# Mutating an antibody Fv against gacY

The target is gacY, a Rho GTPase-activating protein from Dictyostelium discoideum; the sequence here may be a single domain of it. The site combines several helices with an adjoining loop.

Target: APLEDVINRPDNPGEIPVLFEKGIAYLSRRGLQVEGLFRLSGANSQIKSLRQGFDQGEDVDLEDVEDVHTVAGLLKLYLRELPSPLFPFDLYSSFIEISKGEQTKPQKVESLKLLLSLLPPANKALSKHLFKFLGKVIENSSVNKMNSVNLSIVFAPNLLKDKEGNVMDAVADAQFVNQVVQLILDNINILF

Starting Fv: VH: QVQLVQSGAEVKKPGSSVKVSCKASGYIFSIYAMNWVRQAPGQGLEWIGYIYPIEGEANYNAKFQGRVTITVDKSTTTAYMELSSLRSEDTAVYFCARGPYMATYSGPFDYWGQGTTVTVSS VL: DIQMTQSPSSLSASVGDRVTITCKASQDISDYVAWYQQKPGKAPKFLIYAASSRQSGVPDRFSGSGSGTDFTLTISSLQPEDFATYFCQQYESYPYTFGQGTKLEIK

Computed backbone of the complex, before any changes:
Amino acid sequence: APLEDVINRPDNPGEIPVLFEKGIAYLSRRGLQVEGLFRLSGANSQIKSLRQGFDQGEDVDLEDVEDVHTVAGLLKLYLRELPSPLFPFDLYSSFIEISKGEQTKPQKVESLKLLLSLLPPANKALSKHLFKFLGKVIENSSVNKMNSVNLSIVFAPNLLKDKEGNVMDAVADAQFVNQVVQLILDNINILF
Amino acid sequence: QVQLVQSGAEVKKPGSSVKVSCKASGYIFSIYAMNWVRQAPGQGLEWIGYIYPIEGEANYNAKFQGRVTITVDKSTTTAYMELSSLRSEDTAVYFCARGPYMATYSGPFDYWGQGTTVTVSS
Amino acid sequence: DIQMTQSPSSLSASVGDRVTITCKASQDISDYVAWYQQKPGKAPKFLIYAASSRQSGVPDRFSGSGSGTDFTLTISSLQPEDFATYFCQQYESYPYTFGQGTKLEIK
């Protein structure tokens, strides 16, 4: 379901999907010190089952989930399966141009600030919650081993993609997709 | 065209180490998982571990934790698997195998190297 | 660890026969199963993913089915090049594990 439709459901009281709200809360309590958070995988069928429970409006209780990586995987799966990516198709080329450009890093950050302000309200709200949480993951990277480089690799393909990209364009762009997400992760306090 | 070409056969004594290489070509090496799998004579397949070269951190089957090191050299698009403290039961053919593109998270192994026979005998 | 158990361990068949190989998981793995073909002295060749989806280039006489714990690979009309050992693999969770193999021999 589109992000906008999810946040308007009666069973979704907040500005972000309840799946994300509960997942971030779970990971804030149990995941920040876990090695390989978001890099390592949980059980695929359990992740799908939890996703289905949230999609059907069930009151899913994540506290019963023993494997932290299953909850991390749930958040990644949700982002990957959005009909329109968190950073929408029509902004893809703009994000990539920032990465490819010859501007200084501060100039790129100012361009990102503007570009992020163009996100639809639901996308903006989810981005803020996600990236503020990822900032906490980075603050604990000495223990969990997940710095901005690691997280960019994991999240970039889930956050933006080219709607009409051919295989060759997708391969050529992969490093720039990673780089722009890393730049966002390095500047969370400025951008959110 | 994806190709995985492995180093040649090795004969080793118990207690020593072996390092097998896997040269990859025909795809973007850094963003697909590289897995290592072994097959003892007349036996099934056993997964050893994987690495995404862009991450540089390997993940291991607990059975091998402490004896195996999986590494990559991105400049030569080559993956390595080193197994130490060899025993006779480590005699096997060792394969490298390409796993999923990192955005897919999990999946089967679509391309395999030709295999490297490691024989451990006293 | 998820154990994958194949049956039979071997079987003999003739060209043109329909052959069924089964694989049982020690727990529910939904459809996270792949199948591979391996000829003597060669690396495994990828055939089926997601229990039933054929990889590009795999002949349509190969089909897979199943969900949960019970999975089947079927070859609808054996060809001479199909005599090989077949392995199932789960990719539900790490460590990934394989069935012990089924050797398909010419009768």

Numbering is sequential along each chain; binder residues are marked VH or VL, and the rest are the target's. All structures and effects on binding are a prediction model's plausible guesses, not measurements.

At the start, VL CDR3 lies against target A43, N44 and S45. VH CDR3 reaches K76 and R80, VH CDR2 meets R39 and I153, and VH CDR1 touches V171. Each mutant is built on the baseline, the best design so far, and compared with it.

## VH S106->N

VH S106, in CDR3, hydrogen bonds to target N44. With asparagine there, computed binding is essentially unchanged, and the baseline stays. The new amide bonds to S41 instead, apparently an even trade.

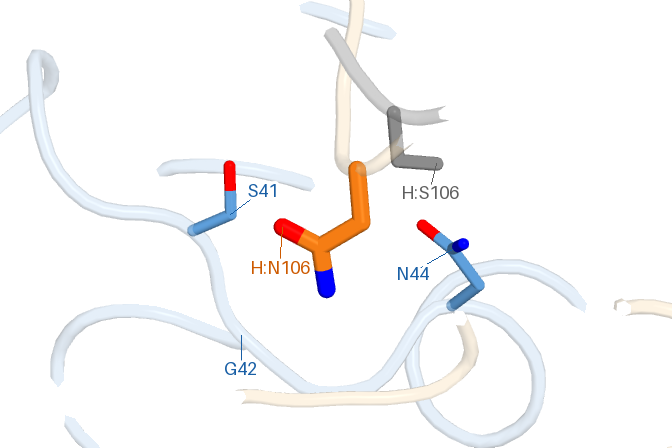
VH S106->N with the old side chain gray, the new one orange, and target S41, G42 and N44 blue. Only one of the repeated predictions is pictured each time, with dashes for its possible hydrogen bonds; the description keeps to bonds found in a majority of the models.

## VL E92->Y

VL E92, in CDR3, lies along target A43 to S45 and hydrogen bonds to N44 and S45. Tyrosine sends computed binding far down and is dropped. The mutant cannot be placed reliably, but a bulky ring probably fits this close polar network poorly.

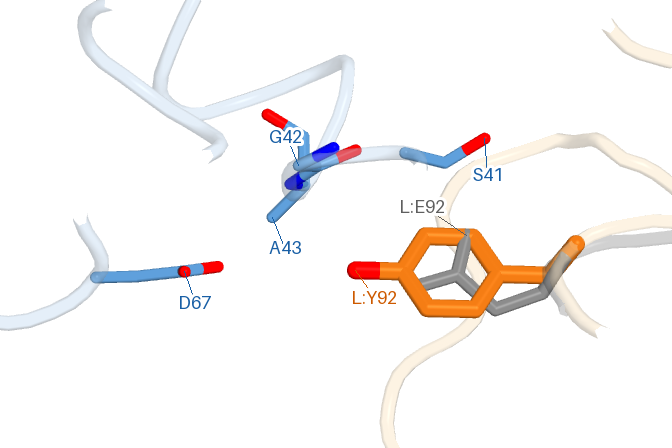
VL E92->Y near target S41, G42, A43 and D67, with the old binder superposed on the new pose.

## VH S106->F

Phenylalanine replaces the serine that bonds to target N44. Computed binding goes down, so serine stays. The pose is uncertain; since asparagine is tolerated, the position may need something modest in size and polar.

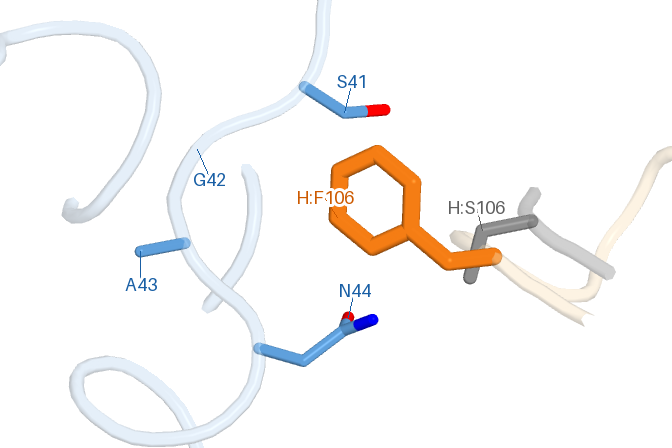
VH S106->F beside target S41 through N44.

## VL E92->D

This mutation shortens the glutamate facing target N44 and S45 by one methylene. Computed binding goes up sharply, and the mutant becomes the baseline. Aspartate keeps the hydrogen bonds and adds one to the N44 backbone, while VL S30 settles against S45. The shorter reach probably positions the carboxylate well for backbone amides at the start of this helix.

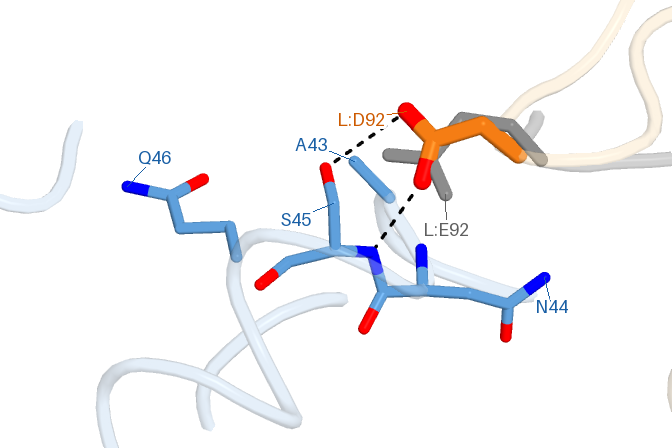
VL E92->D with target A43, N44, S45 and Q46.

## VH A103->V and VL S93->M

VH A103, in CDR3, bonds through its backbone to target R80, and VL S93 rests on A43. Computed binding holds level, and neither mutation is kept. Both contacts survive, and valine adds packing against R80 to no evident benefit.

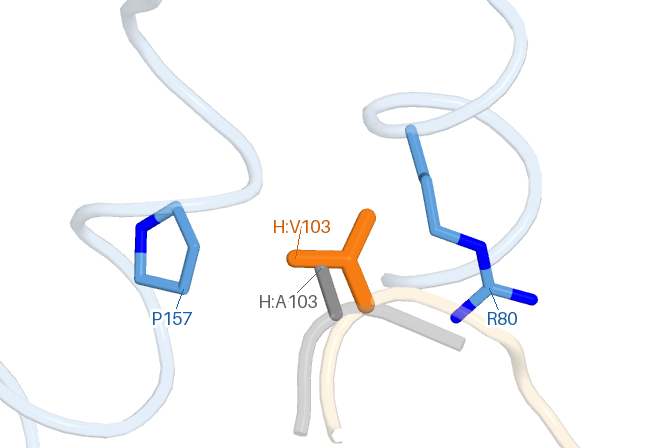
VH A103->V beside target R80 and P157.

## VH E55->S, A103->E and Y105->R

In the baseline, VH E55 of CDR2 touches target R39, VH A103 bonds to R80, and VH Y105 of CDR3 leans on S41. Together the mutations bring computed binding down and are discarded. The serine touches I153 and the glutamate forms a salt bridge with R80. The arginine bonds to S41 but sits near K76 and R80, where repulsion may outweigh those gains.

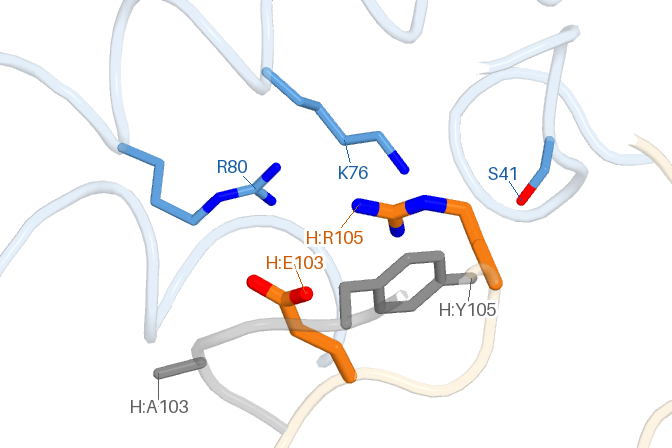
VH Y105->R and A103->E with target S41, K76 and R80, the old binder overlaid on the new pose.

## VH Y101->F and VL D92->V

VH Y101, in CDR3, only grazes target V167 and A170, whereas VL D92 hydrogen bonds to N44 and S45. Computed binding goes down steeply, and the baseline stands. No dependable pose emerges. I suspect the valine, whose side chain cannot hydrogen bond, though neither mutation is tested alone.

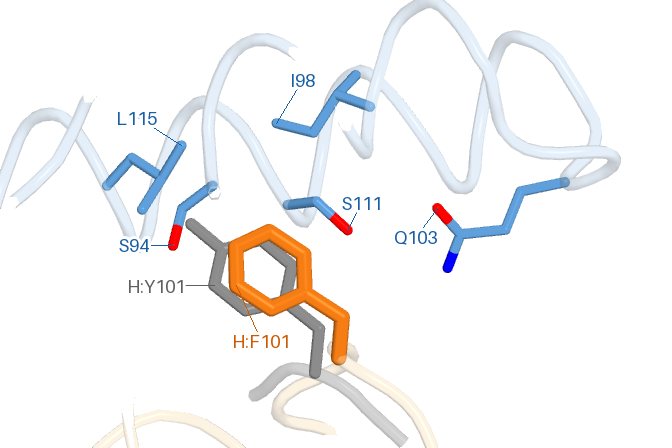
VH Y101->F with target S94, I98, Q103, S111 and L115, the old binder superposed on the new pose.

## VH A103->D, VH Y105->W and VL S93->R

The old residues contact target R80, S41 and A43, respectively. Computed binding goes up slightly, and all three mutations are carried forward. The aspartate keeps the backbone bond to R80, the tryptophan lies against K76 and R80, and the arginine retains A43 while bonding to S45. An indole plausibly suits the long stems of those basic residues, but the credit cannot be divided.

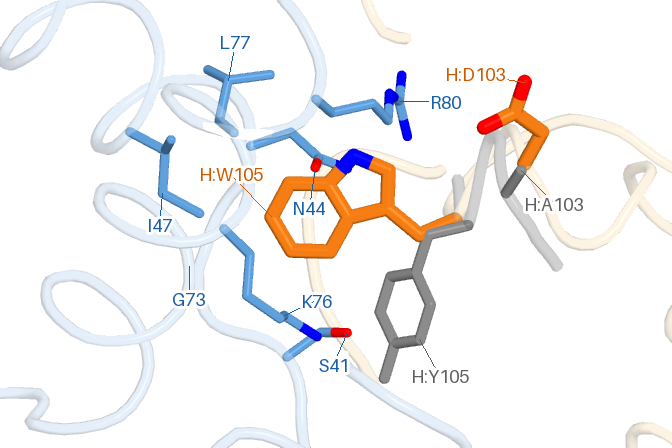
VH Y105->W and A103->D among target S41, N44, K76, L77 and R80.

## VH D103->A and VL S30->K

VH D103 holds the backbone bond to target R80, and VL S30, in CDR1, touches S45. For this pair computed binding goes far down, and both are left behind. The pose is too uncertain to read. Alanine served at VH 103 in earlier baselines, so suspicion falls on the lysine, which could be repelled by nearby target K48.

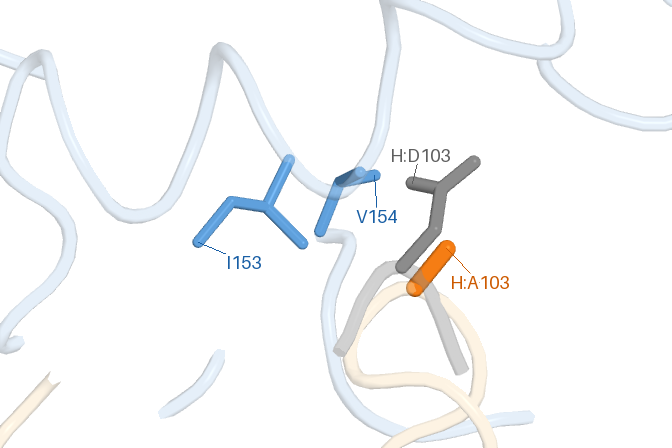
VH D103->A with target I153 and V154, the old binder overlaid on the new pose.

## VH I54->F and W105->K

VH I54, in CDR2, has no consistent partner in the baseline, while VH W105 covers target K76 and R80. Computed binding goes down, and the mutant is set aside. Phenylalanine reaches I153, A174 and N178, but lysine puts a positive charge beside K76 and R80. As with arginine here, repulsion is a likely cost.

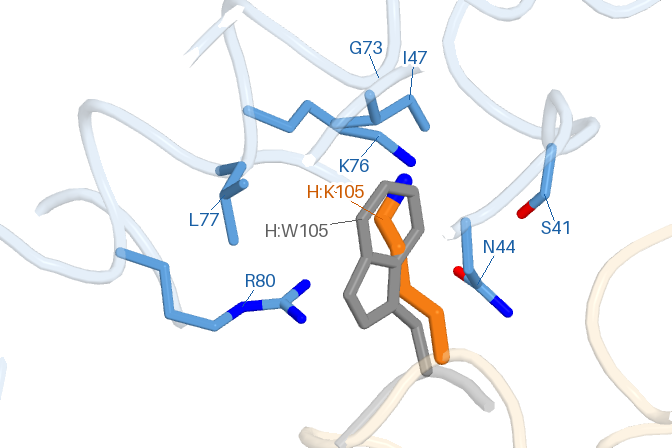
VH W105->K among target S41, N44, K76, L77 and R80.

## VH I31->H and VL Y91->T

VH I31, in CDR1, sits against target V171, and VL Y91 bonds through its backbone to N44. Computed binding hardly moves, leaving the baseline in place. Histidine just brushes A174. Threonine keeps the backbone bond, which evidently does not require the ring.

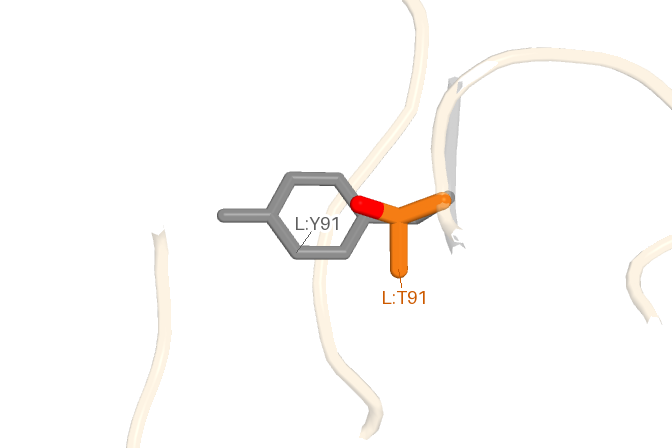
VL Y91->T, with no target residue near enough to draw.

## VH I31->Y and E55->F

VH I31 contacts target V171, and VH E55 now only skims I153. Computed binding goes up, making this the baseline. Tyrosine meets A174, and phenylalanine nestles among R39, N150, I153 and V154. Covering that largely nonpolar patch is a likely source of the gain, although the tyrosine may share in it.

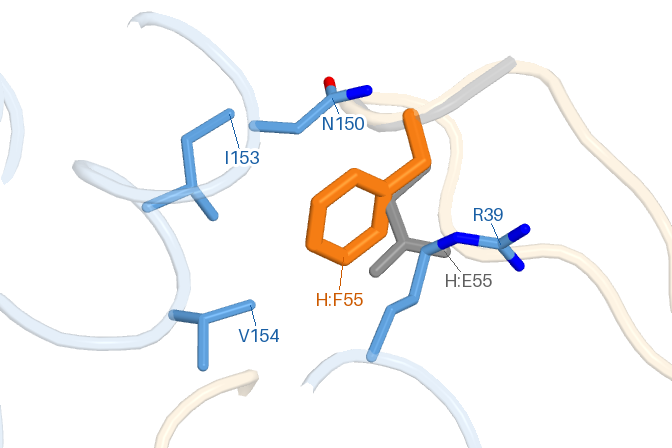
VH E55->F with target R39, N150, I153 and V154, the old binder superposed on the new pose.

## VH M102->Y

VH M102, in CDR3, makes glancing contact with target I153, A174 and N178. With tyrosine, computed binding goes up, and the mutation is kept. The ring lies against I153 and P157, and the residue hydrogen bonds to N178. Tyrosine seems well matched to a hydrophobic surface with a polar edge.

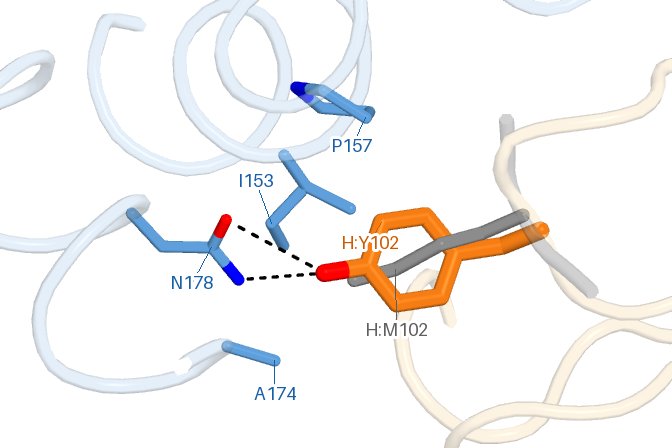
VH M102->Y with target I153, P157, A174 and N178.

## VH D103->L and W105->Q

VH D103 bonds to target R80 and touches P157. VH W105 now spans S41, K76, L77 and R80 and bonds to N44. Replacing both takes computed binding down, so the baseline is retained. Leucine preserves the aspartate's contacts, but glutamine keeps only a backbone bond to S41, and VH CDR1 loses contacts with V171 and A174. The missing indole is the likelier cause.

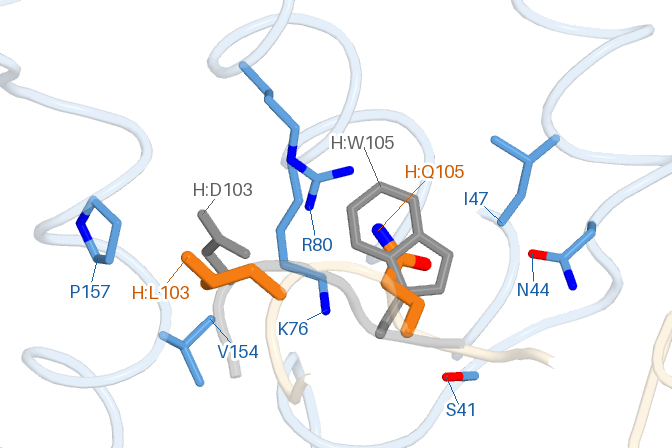
VH W105->Q and D103->L with target S41, N44, K76, R80 and P157.

## VL D31->E

VL D31, in CDR1, forms a salt bridge with target K48. Lengthening it leaves computed binding about the same, and aspartate stays. Glutamate makes the same bridge, suggesting that either reach will do.

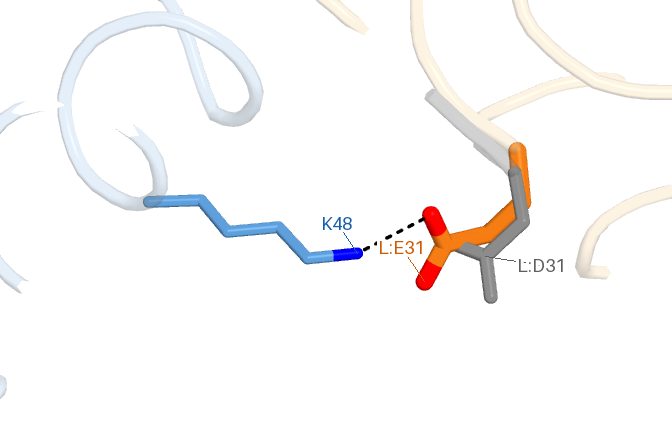
VL D31->E beside target K48.

## The final design and what gacY wants

The best design is the baseline reached with VH M102->Y. It also carries VH I31->Y, E55->F, A103->D and Y105->W, with VL E92->D and S93->R. Its computed binding is far above that of the start.

Final Fv: VH: QVQLVQSGAEVKKPGSSVKVSCKASGYIFSYYAMNWVRQAPGQGLEWIGYIYPIFGEANYNAKFQGRVTITVDKSTTTAYMELSSLRSEDTAVYFCARGPYYDTWSGPFDYWGQGTTVTVSS VL: DIQMTQSPSSLSASVGDRVTITCKASQDISDYVAWYQQKPGKAPKFLIYAASSRQSGVPDRFSGSGSGTDFTLTISSLQPEDFATYFCQQYDRYPYTFGQGTKLEIK

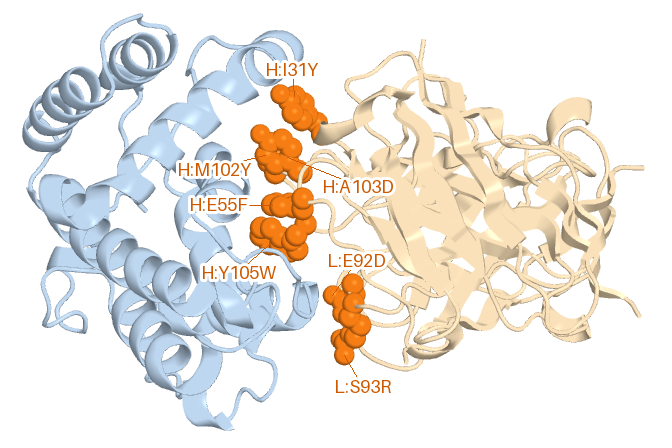
The final complex, with gacY pale blue, the Fv pale orange, and side chains that differ from the start as orange spheres.

The predictions favor a compact polar anchor on target N44 and S45. Aspartate at VL 92 is the clearest preference, well ahead of glutamate, while mutants with tyrosine or valine there fare badly. Around it, serine or asparagine suits VH 106 better than phenylalanine, and either acid at VL 31 pairs with K48.

Elsewhere they favor aromatic rings: tyrosine at VH 102 against I153, P157 and N178, phenylalanine at VH 55 over I153 and V154, tyrosine at VH 31 on V171 and A174, and tryptophan at VH 105 across K76, L77 and R80. Only the first is tested in isolation. VH 103 and VL 91 bond through their backbones and appear more permissive.

For predicted binding, avoid giving up the ring at VH 105, and avoid positive charge facing target K76 and R80, and probably K48 as well.